# Shaping a minibinder against a LacI/GalR-like sensor domain

The target is the sensor domain of a bacterial LacI/GalR-like transcriptional regulator: MFTPHPLHDVDHEHLIYHSTQRFLEAGHRRIAIMNPPEFLNYTGLRLRGYRRVFADAGLQVDPDLIHNSALSFETGCESMNRFLKLDSPPTAFIAPGVSSALGMLNALQNANLQLGVDVGLIAFEGTRFLGFNSPGISAYHASLEEAGEQLCSLLLRRLGGEPAMALQRVKNAEYRDRGSG

The starting design was a 72-residue minibinder: MSEVDKLLDEYLDIIKEAAKNKDDKLAKVLKEFLYSITGTSYINDGEDYEADVLILKYAVKAAKKLIKLRNQ

Here is the predicted structure of the unmutated complex.
């Protein structure tokens, strides 16, 4: 999708499609996703990726497995507790970012569920922090330092006269397997 | 005042400086770039304050470099 300004971002639909697909291929059927609020520019793209996996598989989406909320450690905890209270709890979870993923992990630990054994969790990260946890959290990774450098490059090219339409960069995030996916 | 607020103020001051120097192209591009900064997924990860600070530090550094080059 193009914007009226220079853009550097990850392919949010792609990362969620493949997160959801990985869980399906691993034998999970009830896969929960926590998302940011709908007013953020990438929430719709993430939900499209999620829904497309189920559509491609001929499966229906359970709306109780989708939770849009502000992003924080606390809302990650709340979102996970909400999923765990369902009559048929999911066994796989997609977190929208680092803070929420850590909150979701905390709730799993409080419920005595072992990540990578009892349940799966895949997150999105801009840093390597999820790799330093014990247990580690599998994540799609896109470097914040690279993003900053690329945004500055786009600014220079824009000032040099290149149109914003020519300055649209969308990249795939890279999967980091840390045992929870 | 948060680090994010301080960095945003610094960025806005550079836009004001470009306008005072009558560099309307630089001022316009820097204003446009604010949408590129705030629209990226790395900044909008909720309570990931370090990511917001890091991206804004890069933006301020680039803006400072540009205004210095354009004032030569």
């Amino acid at each position: 999708m193009f914007t009226p300004h220079p853009l550097h971002d990850v392919d949010h639909e792609h990362l969620i499609y493949h997160s959801t697909q990985r869980f399906l291929e691993a034998g999970h059927r009830r896969i929960a996703i926590m998302n940011p609020p709908e007013f953020l520019n990438y929430t719709g793209l993430r939900l499209r990726g999620y829904r497309r996996v189920f559509a491609d598989a001929g499966l229906q989406v359970d709306p109780d497995l989708i939770h849009n909320s502000a992003l924080s450690f606390e809302t990650g905890c709340e979102s996970m507790n909400r999923f765990l209270k369902l009559d048929s709890p999911p066994t796989a979870f997609i977190a929208p970012g680092v803070s929420s993923a850590l909150g979701m992990l905390n709730a799993l630990q409080n419920a005595n569920l072992q990540l990578g054994v009892d349940v799966g969790l895949i997150a999105f990260e801009g840093t390597r922090f999820l790799g330093f946890n014990s247990p580690g959290i599998s994540a799609y990774h896109a470097s914040l330092e690279e993003a900053g450098e690329q945004l500055c490059s786009l600014l220079l090219r824009r000032l040099g006269g290149e149109p914003a339409m020519a300055l649209q960069r969308v990249k795939n995030a890279e999967y980091r397997d840390r045992g929870s996916g | 005042m948060s680090e994010v607020d301080k960095l945003l103020d610094e960025y806005l001051d550079i836009i004001k400086e470009a306008a005072k120097n009558k560099d309307d192209k630089l001022a316009k591009v820097l204003k446009e770039f604010l949408y590129s900064i705030t629209g990226t997924s790395y900044i909008n990860d909720g309570e990931d304050y370090e990511a917001d600070v890091l991206i804004l530090k890069y933006a301020v550094k680039a803006a400072k470099k540009l205004i210095k080059l354009r004032n030569q």

The site centred on a largely hydrophobic target helix running from Leu144 to Leu159. The binder's second and third helices lay against it, while the loop between them reached the target's Asp9, Val10 and His12. All structures and binding effects here are model predictions, and experiments might tell a different story.

Each variant was built on the best design so far, called the reference, and compared with it. Swaps always name binder residues.

## The target helix and the neighbouring strand

The first variant combined Gly39Ser and Leu66Ala. Gly39 had grazed the target's Asp9 and Asn41, and Leu66 had rested on its Leu155, Leu156 and Leu159. Predicted binding became much tighter, making this the reference. Ser39 lay lightly against the target's His5 and Asp9, Ala66 only brushed the leucines, and binder Tyr42 gained contact with target His8 and Asp9. A smaller residue at 66 may have let the helices settle better, though the swaps were not tested separately.

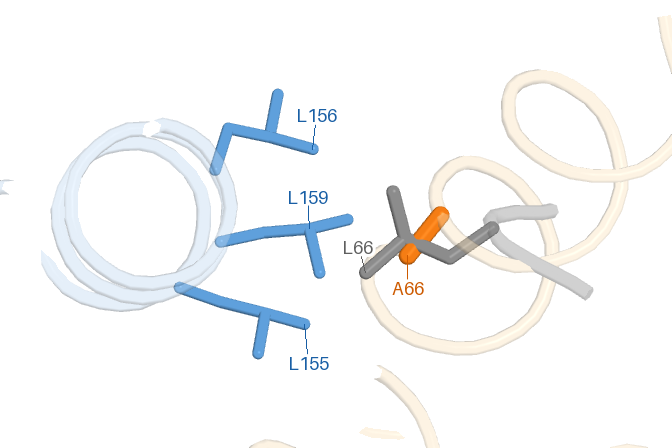
Leu66Ala beside target Leu155, Leu156 and Leu159, with the old side chain gray, the new one orange and target residues blue. Dashes in these pictures mark polar contacts in a single prediction; some don't hold up in repeat predictions, and the text doesn't count them.

Ser41Ala came with Ala62Ile. Ser41 had hydrogen-bonded to the target's Asp9 and His12 and touched its Tyr42, while Ala62 sat on its Cys152. The modelled interface deteriorated. Ala41 kept the backbone bond to Asp9 but lacked a hydroxyl for the side-chain bonds, and Ile62 spread onto target Leu155 and Leu156. Lost hydrogen bonds or crowding between the helices could each explain the result.

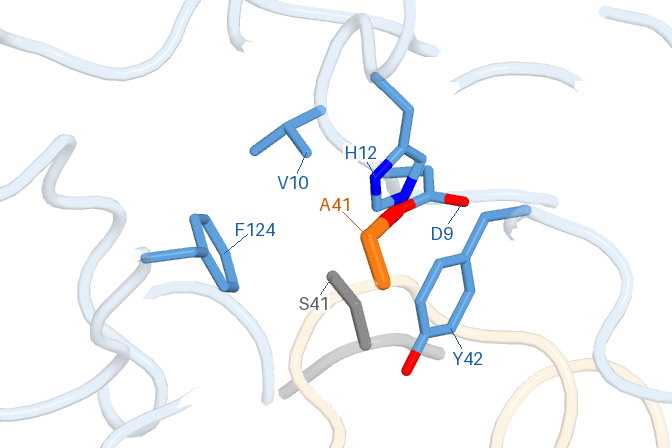
Ser41Ala with target Asp9, Val10, His12, Tyr42 and Phe124.

Leu30Tyr replaced a leucine lying against the target's Leu155. This variant was predicted to bind far more weakly. The tyrosine reached target Leu159 as well, but binder Lys25 and Leu26 lost their hold on that residue, suggesting that the larger ring displaced its neighbours.

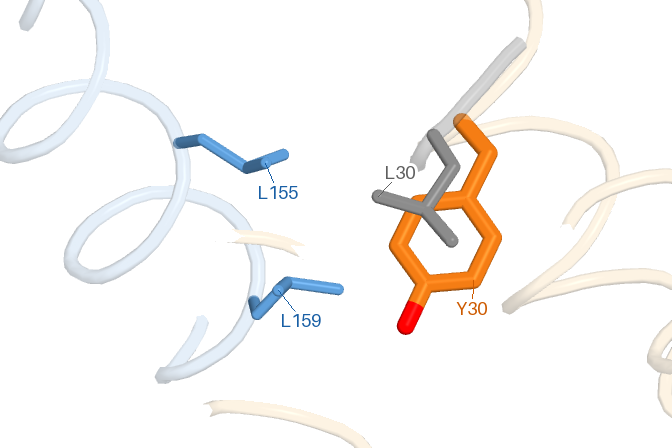
Leu30Tyr next to target Leu155 and Leu159.

In the pairing of Ala63Leu and Arg70Asn, the alanine had skimmed target Leu155 and the arginine had leaned on target Leu159. The modelled interface deteriorated sharply. Leu63 met Leu155 more fully, but Asn70 had no lasting contact, and binder Lys25 also slipped off Leu159. These changes do not settle which swap was responsible.

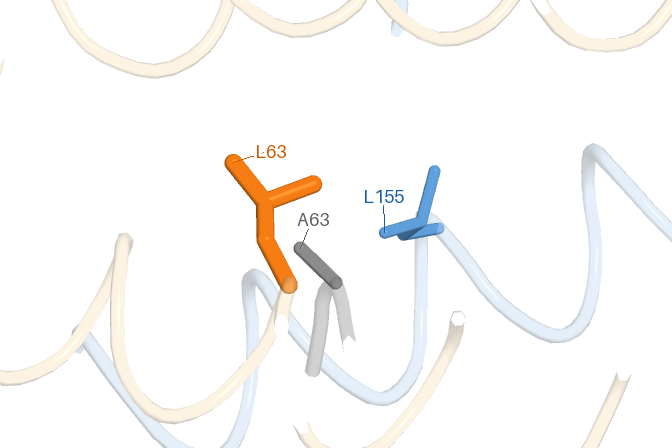
Ala63Leu facing target Leu155.

Leu26Gln altered another residue touching the target's Leu159. Binding was predicted to weaken. Glutamine still reached Leu159, but binder Lys25 and Arg70 no longer lay against it. A polar amide is probably a poor partner for this greasy patch.

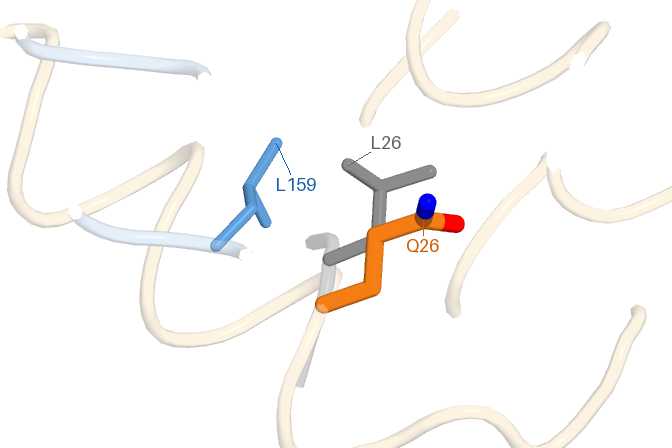
Leu26Gln beside target Leu159.

Next came Ile43Phe with Ala62Gly. Ile43 had made no consistent contact with the target, and Ala62 had rested on its Cys152. The modelled interface improved, and both swaps entered the reference. Phe43 also stayed clear of the target, while Gly62 only grazed Cys152 and Leu155. In the binder's loop, Ser39 gained a backbone hydrogen bond to target Asn41, Asn44 met target Leu40, and Glu47 met target Pro37. Glycine may have allowed a closer approach, consistent with the isoleucine result, but an indirect effect of Phe43 is also possible.

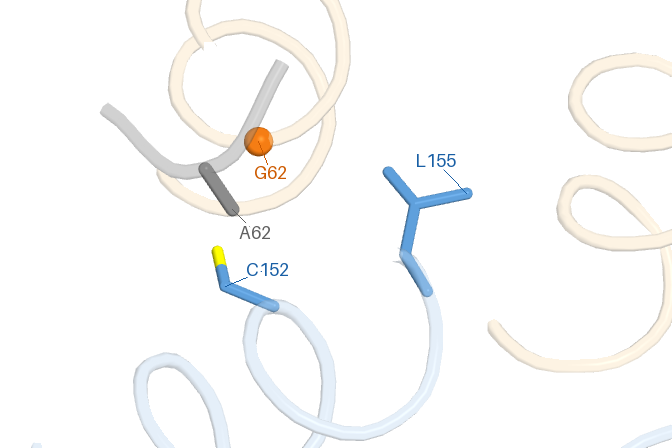
Ala62Gly opposite target Cys152 and Leu155.

## The anchors along the target helix

Tyr42Val was paired with Ala66Phe. Binder Tyr42 had nestled among the target's Asp9, Val10, Leu144 and Ala147, whereas Ala66 lay just within reach of its Leu155, Leu156 and Leu159. Predicted binding fell steeply. Val42 retained only Leu144, and Phe66 pressed on Leu156 and Leu159. The valine probably left a pocket underfilled, while the phenylalanine restored bulk where trimming had accompanied a gain.

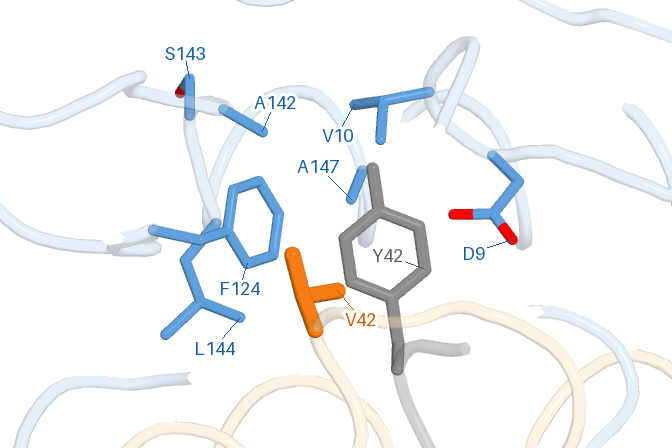
Tyr42Val among target Asp9, Val10, Phe124, Ala142, Ser143, Leu144 and Ala147.

Phe33Val and Ala51Glu changed a ring that covered target Leu151 and Leu155 and an alanine at the edge of target Leu144. The pair was predicted to bind much more weakly. Val33 lost Leu151, Glu51 lay against Leu144, and binder Glu32 came away from target Arg158. Valine may be too short to cover the patch, and a charge beside a leucine could have added to the cost.

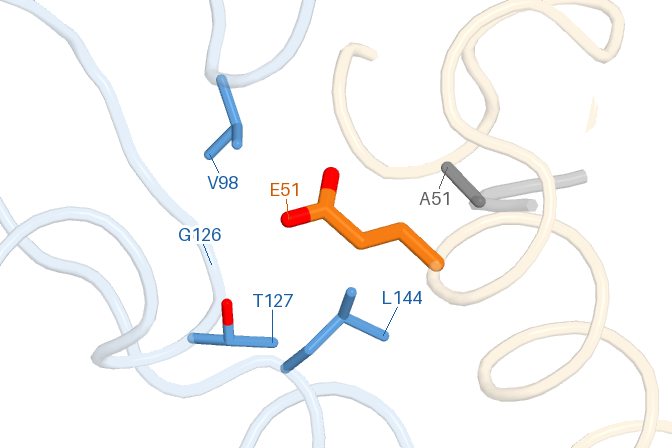
Ala51Glu near target Val98, Gly126, Thr127 and Leu144.

The same ring on Leu151 and Leu155 was changed by Phe33Leu, alongside Glu50Arg at a position with no persistent target contact. The modelled interface deteriorated. Leu33 kept both leucines and Arg50 reached target Phe129, but binder Glu32 lost its packing against target His5, Pro6 and Arg158. Either swap might have shifted the second helix.

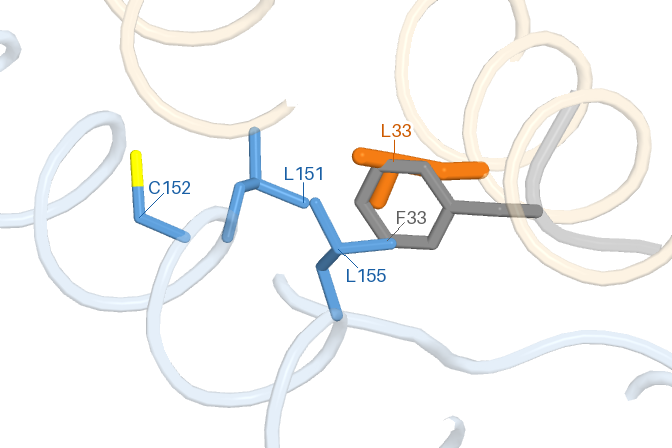
Phe33Leu with target Leu151, Cys152 and Leu155.

On its own, Ala51Val enlarged the residue that skirted target Leu144. Predicted binding was essentially unchanged, so the reference stayed. Valine made fuller contact with Leu144, which suggests spare room here but little reward for filling it.

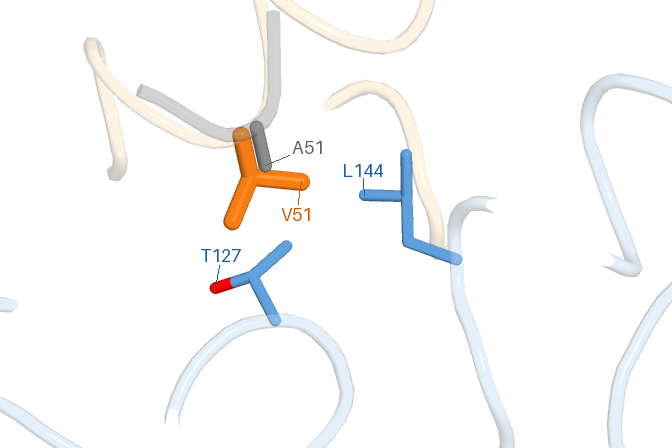
Ala51Val beside target Thr127 and Leu144.

Phe33Met and Ala63Met replaced the ring over target Leu151 and Leu155 and the alanine just short of Leu155. The modelled interface held level, and neither swap was kept. Both methionines touched those leucines, and Met33 also reached target Pro6 and Leu154, while the binder's loop lost hydrogen bonds to target Asn41 and Leu71. Long, flexible methionine may stand in for the ring better than valine or leucine, although the partner swaps differed each time.

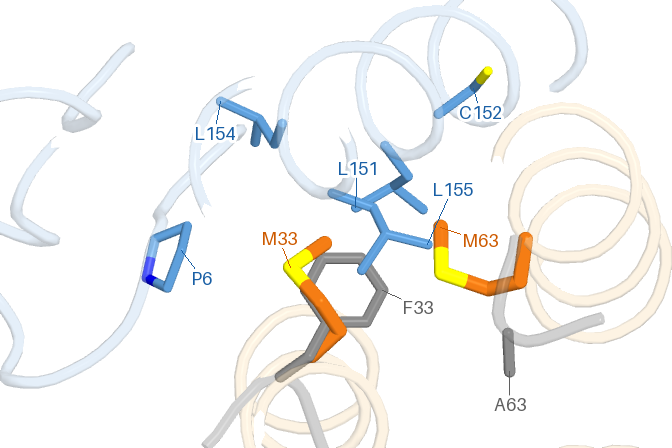
Phe33Met and Ala63Met around target Pro6, Leu151, Cys152, Leu154 and Leu155.

## The rim around Leu156 and Leu159

Lys65Met and Leu69Arg both concerned target Leu156, which the lysine lay against and the leucine only brushed. The variant was predicted to bind about as tightly as the reference and was set aside. Both new side chains rested on Leu156, so this edge seems to accept long side chains, charged or not.

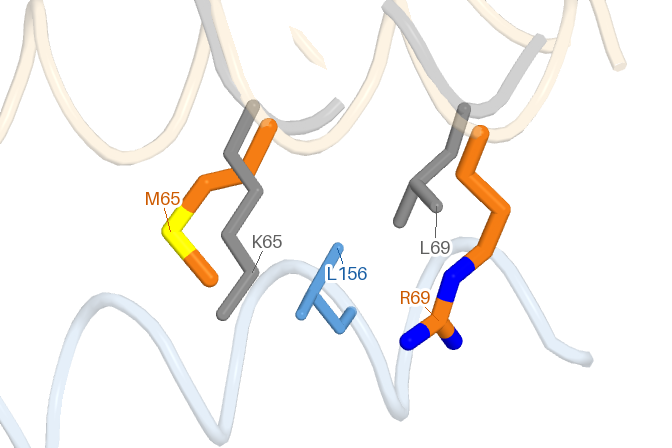
Lys65Met and Leu69Arg next to target Leu156.

Lys25Phe replaced a lysine that touched target Leu159 and hydrogen-bonded to its backbone. The variant was predicted to bind more tightly and became the reference. Phe25 gave up the hydrogen bond but stayed on Leu159. Elsewhere, binder Ile37 met target Leu151, and binder Tyr42 bonded to the backbone of target Ala142. Covering the leucine with a ring was probably worth more than a polar bond that water could also supply.

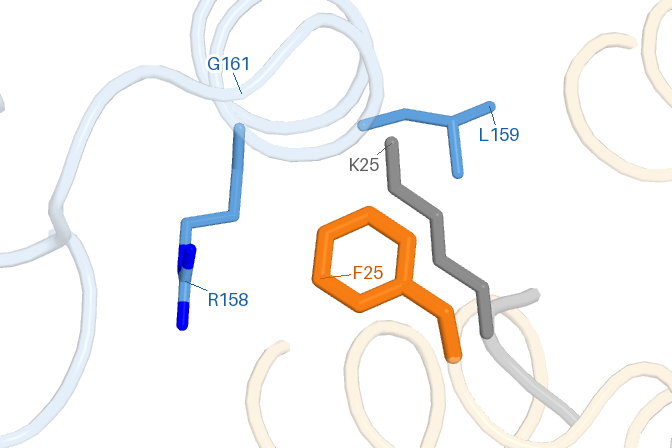
Lys25Phe by target Arg158, Leu159 and Gly161.

## The patch around Leu40 and Leu71

Asp45Phe and Glu47Leu exchanged two acidic residues in the binder's loop. Asp45 had grazed the target's Phe39 and Leu40. Glu47 had lain among its Pro37, Phe39, Leu40, Ala70 and Leu71, hydrogen-bonding to the Leu71 backbone. The modelled interface improved, and the pair was carried forward. Phe45 settled onto Leu40, and Leu47 kept the glutamate's neighbours without the hydrogen bond. This nonpolar patch likely prefers hydrocarbon to carboxylates, which are costly to take out of water.

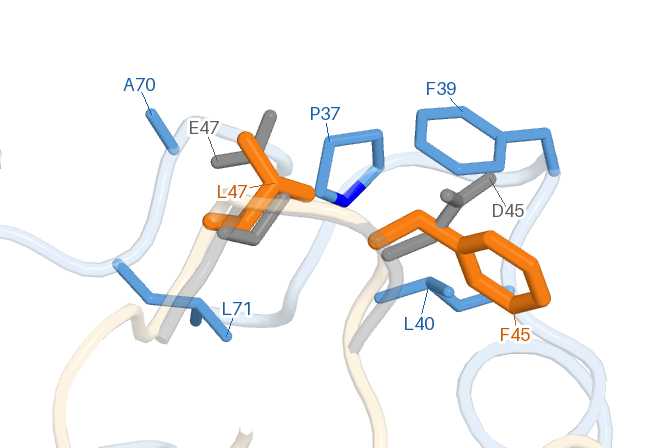
Glu47Leu and Asp45Phe against target Pro37, Phe39, Leu40, Ala70 and Leu71.

## The helix contacts and the loop

Leu26Met was combined with Arg70Gln. Leu26 had sat on target Leu159, which Arg70 by now only skimmed. Predicted binding hardly moved, and the reference stood. Met26 preserved the contact, while Gln70 made no steady one. Set beside Leu26Gln, this suggests that position 26 needs hydrophobic character more than an exact shape, and that Arg70 mattered little at this stage.

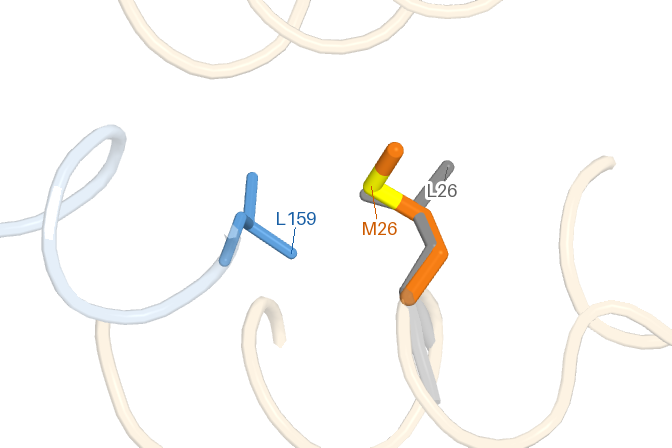
Leu26Met beside target Leu159.

Glu32Trp and Tyr58Asn changed a residue on each contacting helix. Glu32 had touched target His5 and Pro6 and formed a salt bridge with target Arg158. Tyr58 had stretched across the target's Leu144, Glu145, Gly148, Glu149 and Cys152. The modelled interface deteriorated badly. Trp32 merely brushed His5, and Asn58 kept only Gly148. Losing both the charge pair and the ring's broad cover plausibly explains the drop, though their shares are unknown.

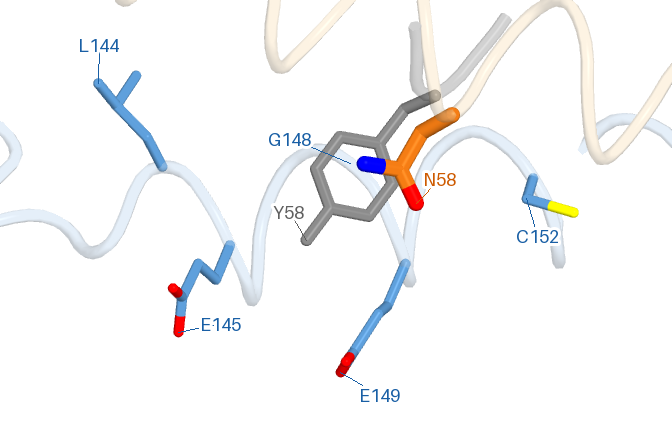
Tyr58Asn over target Leu144, Glu145, Gly148, Glu149 and Cys152.

Leu47Tyr came with Ala51Asn. Leu47 had filled the patch of target Pro37, Phe39, Leu40, Ala70 and Leu71, and Ala51 had lightly touched target Thr127 and Leu144. Predicted binding stayed about the same, so the swaps were not adopted. Tyr47 gave up Leu40 and traded packing on Leu71 for a backbone hydrogen bond, while Asn51 met Leu144. Both positions appear to tolerate more than one uncharged side chain.

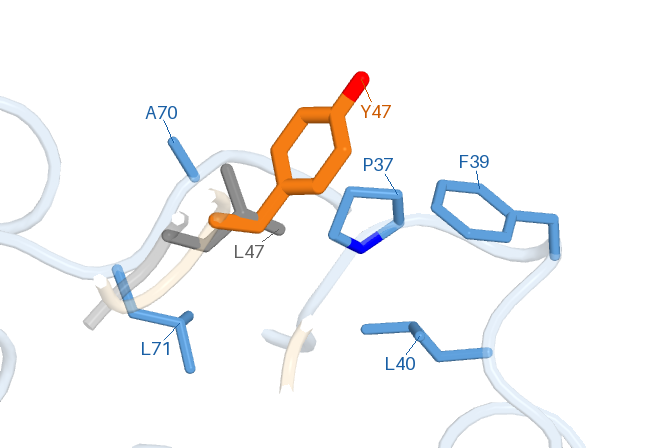
Leu47Tyr among target Pro37, Phe39, Leu40, Ala70 and Leu71.

## The whole interface

The best design carried Lys25Phe, Gly39Ser, Ile43Phe, Asp45Phe, Glu47Leu, Ala62Gly and Leu66Ala. It had a confidently modelled interface and was predicted to bind much more tightly than the starting design.

Its sequence was: MSEVDKLLDEYLDIIKEAAKNKDDFLAKVLKEFLYSITSTSYFNFGLDYEADVLILKYAVKGAKKAIKLRNQ

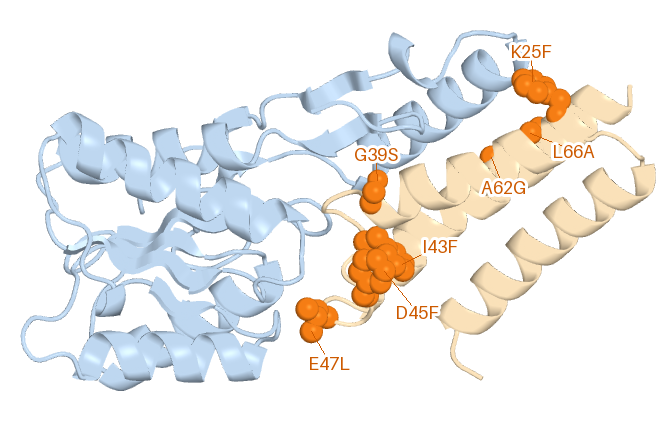
The final complex, with the target pale blue, the binder pale orange and side chains that differ from the start as orange spheres.

The predictions favor hydrophobic cover for the target's leucines: phenylalanine at binder position 25 and leucine or methionine at 26 for Leu159, leucine at 30 for Leu155, and phenylalanine or perhaps methionine at 33 for Leu151 and Leu155. In the loop, they favor nonpolar residues at 45 and 47 over acidic ones, facing the patch around target Leu40.

They also favor keeping binder Tyr42 in the pocket by target Val10 and Leu144, and Tyr58 across target Gly148 and Cys152. The polar contacts to preserve are Ser41 with target Asp9 and His12, and Glu32 with target Arg158. Evidence for these residues came from paired swaps, so their individual weights remain uncertain.

Small residues are favored at 62 and 66, again on paired evidence, while 51, 65 and 69 allow some freedom. The changes to avoid are tyrosine at 30, glutamine at 26, and probably bulk at 62 or 66 and short side chains at 33, 42 or 58. Extra contact at a single position often brought no predicted gain, particularly when neighbouring residues lost theirs.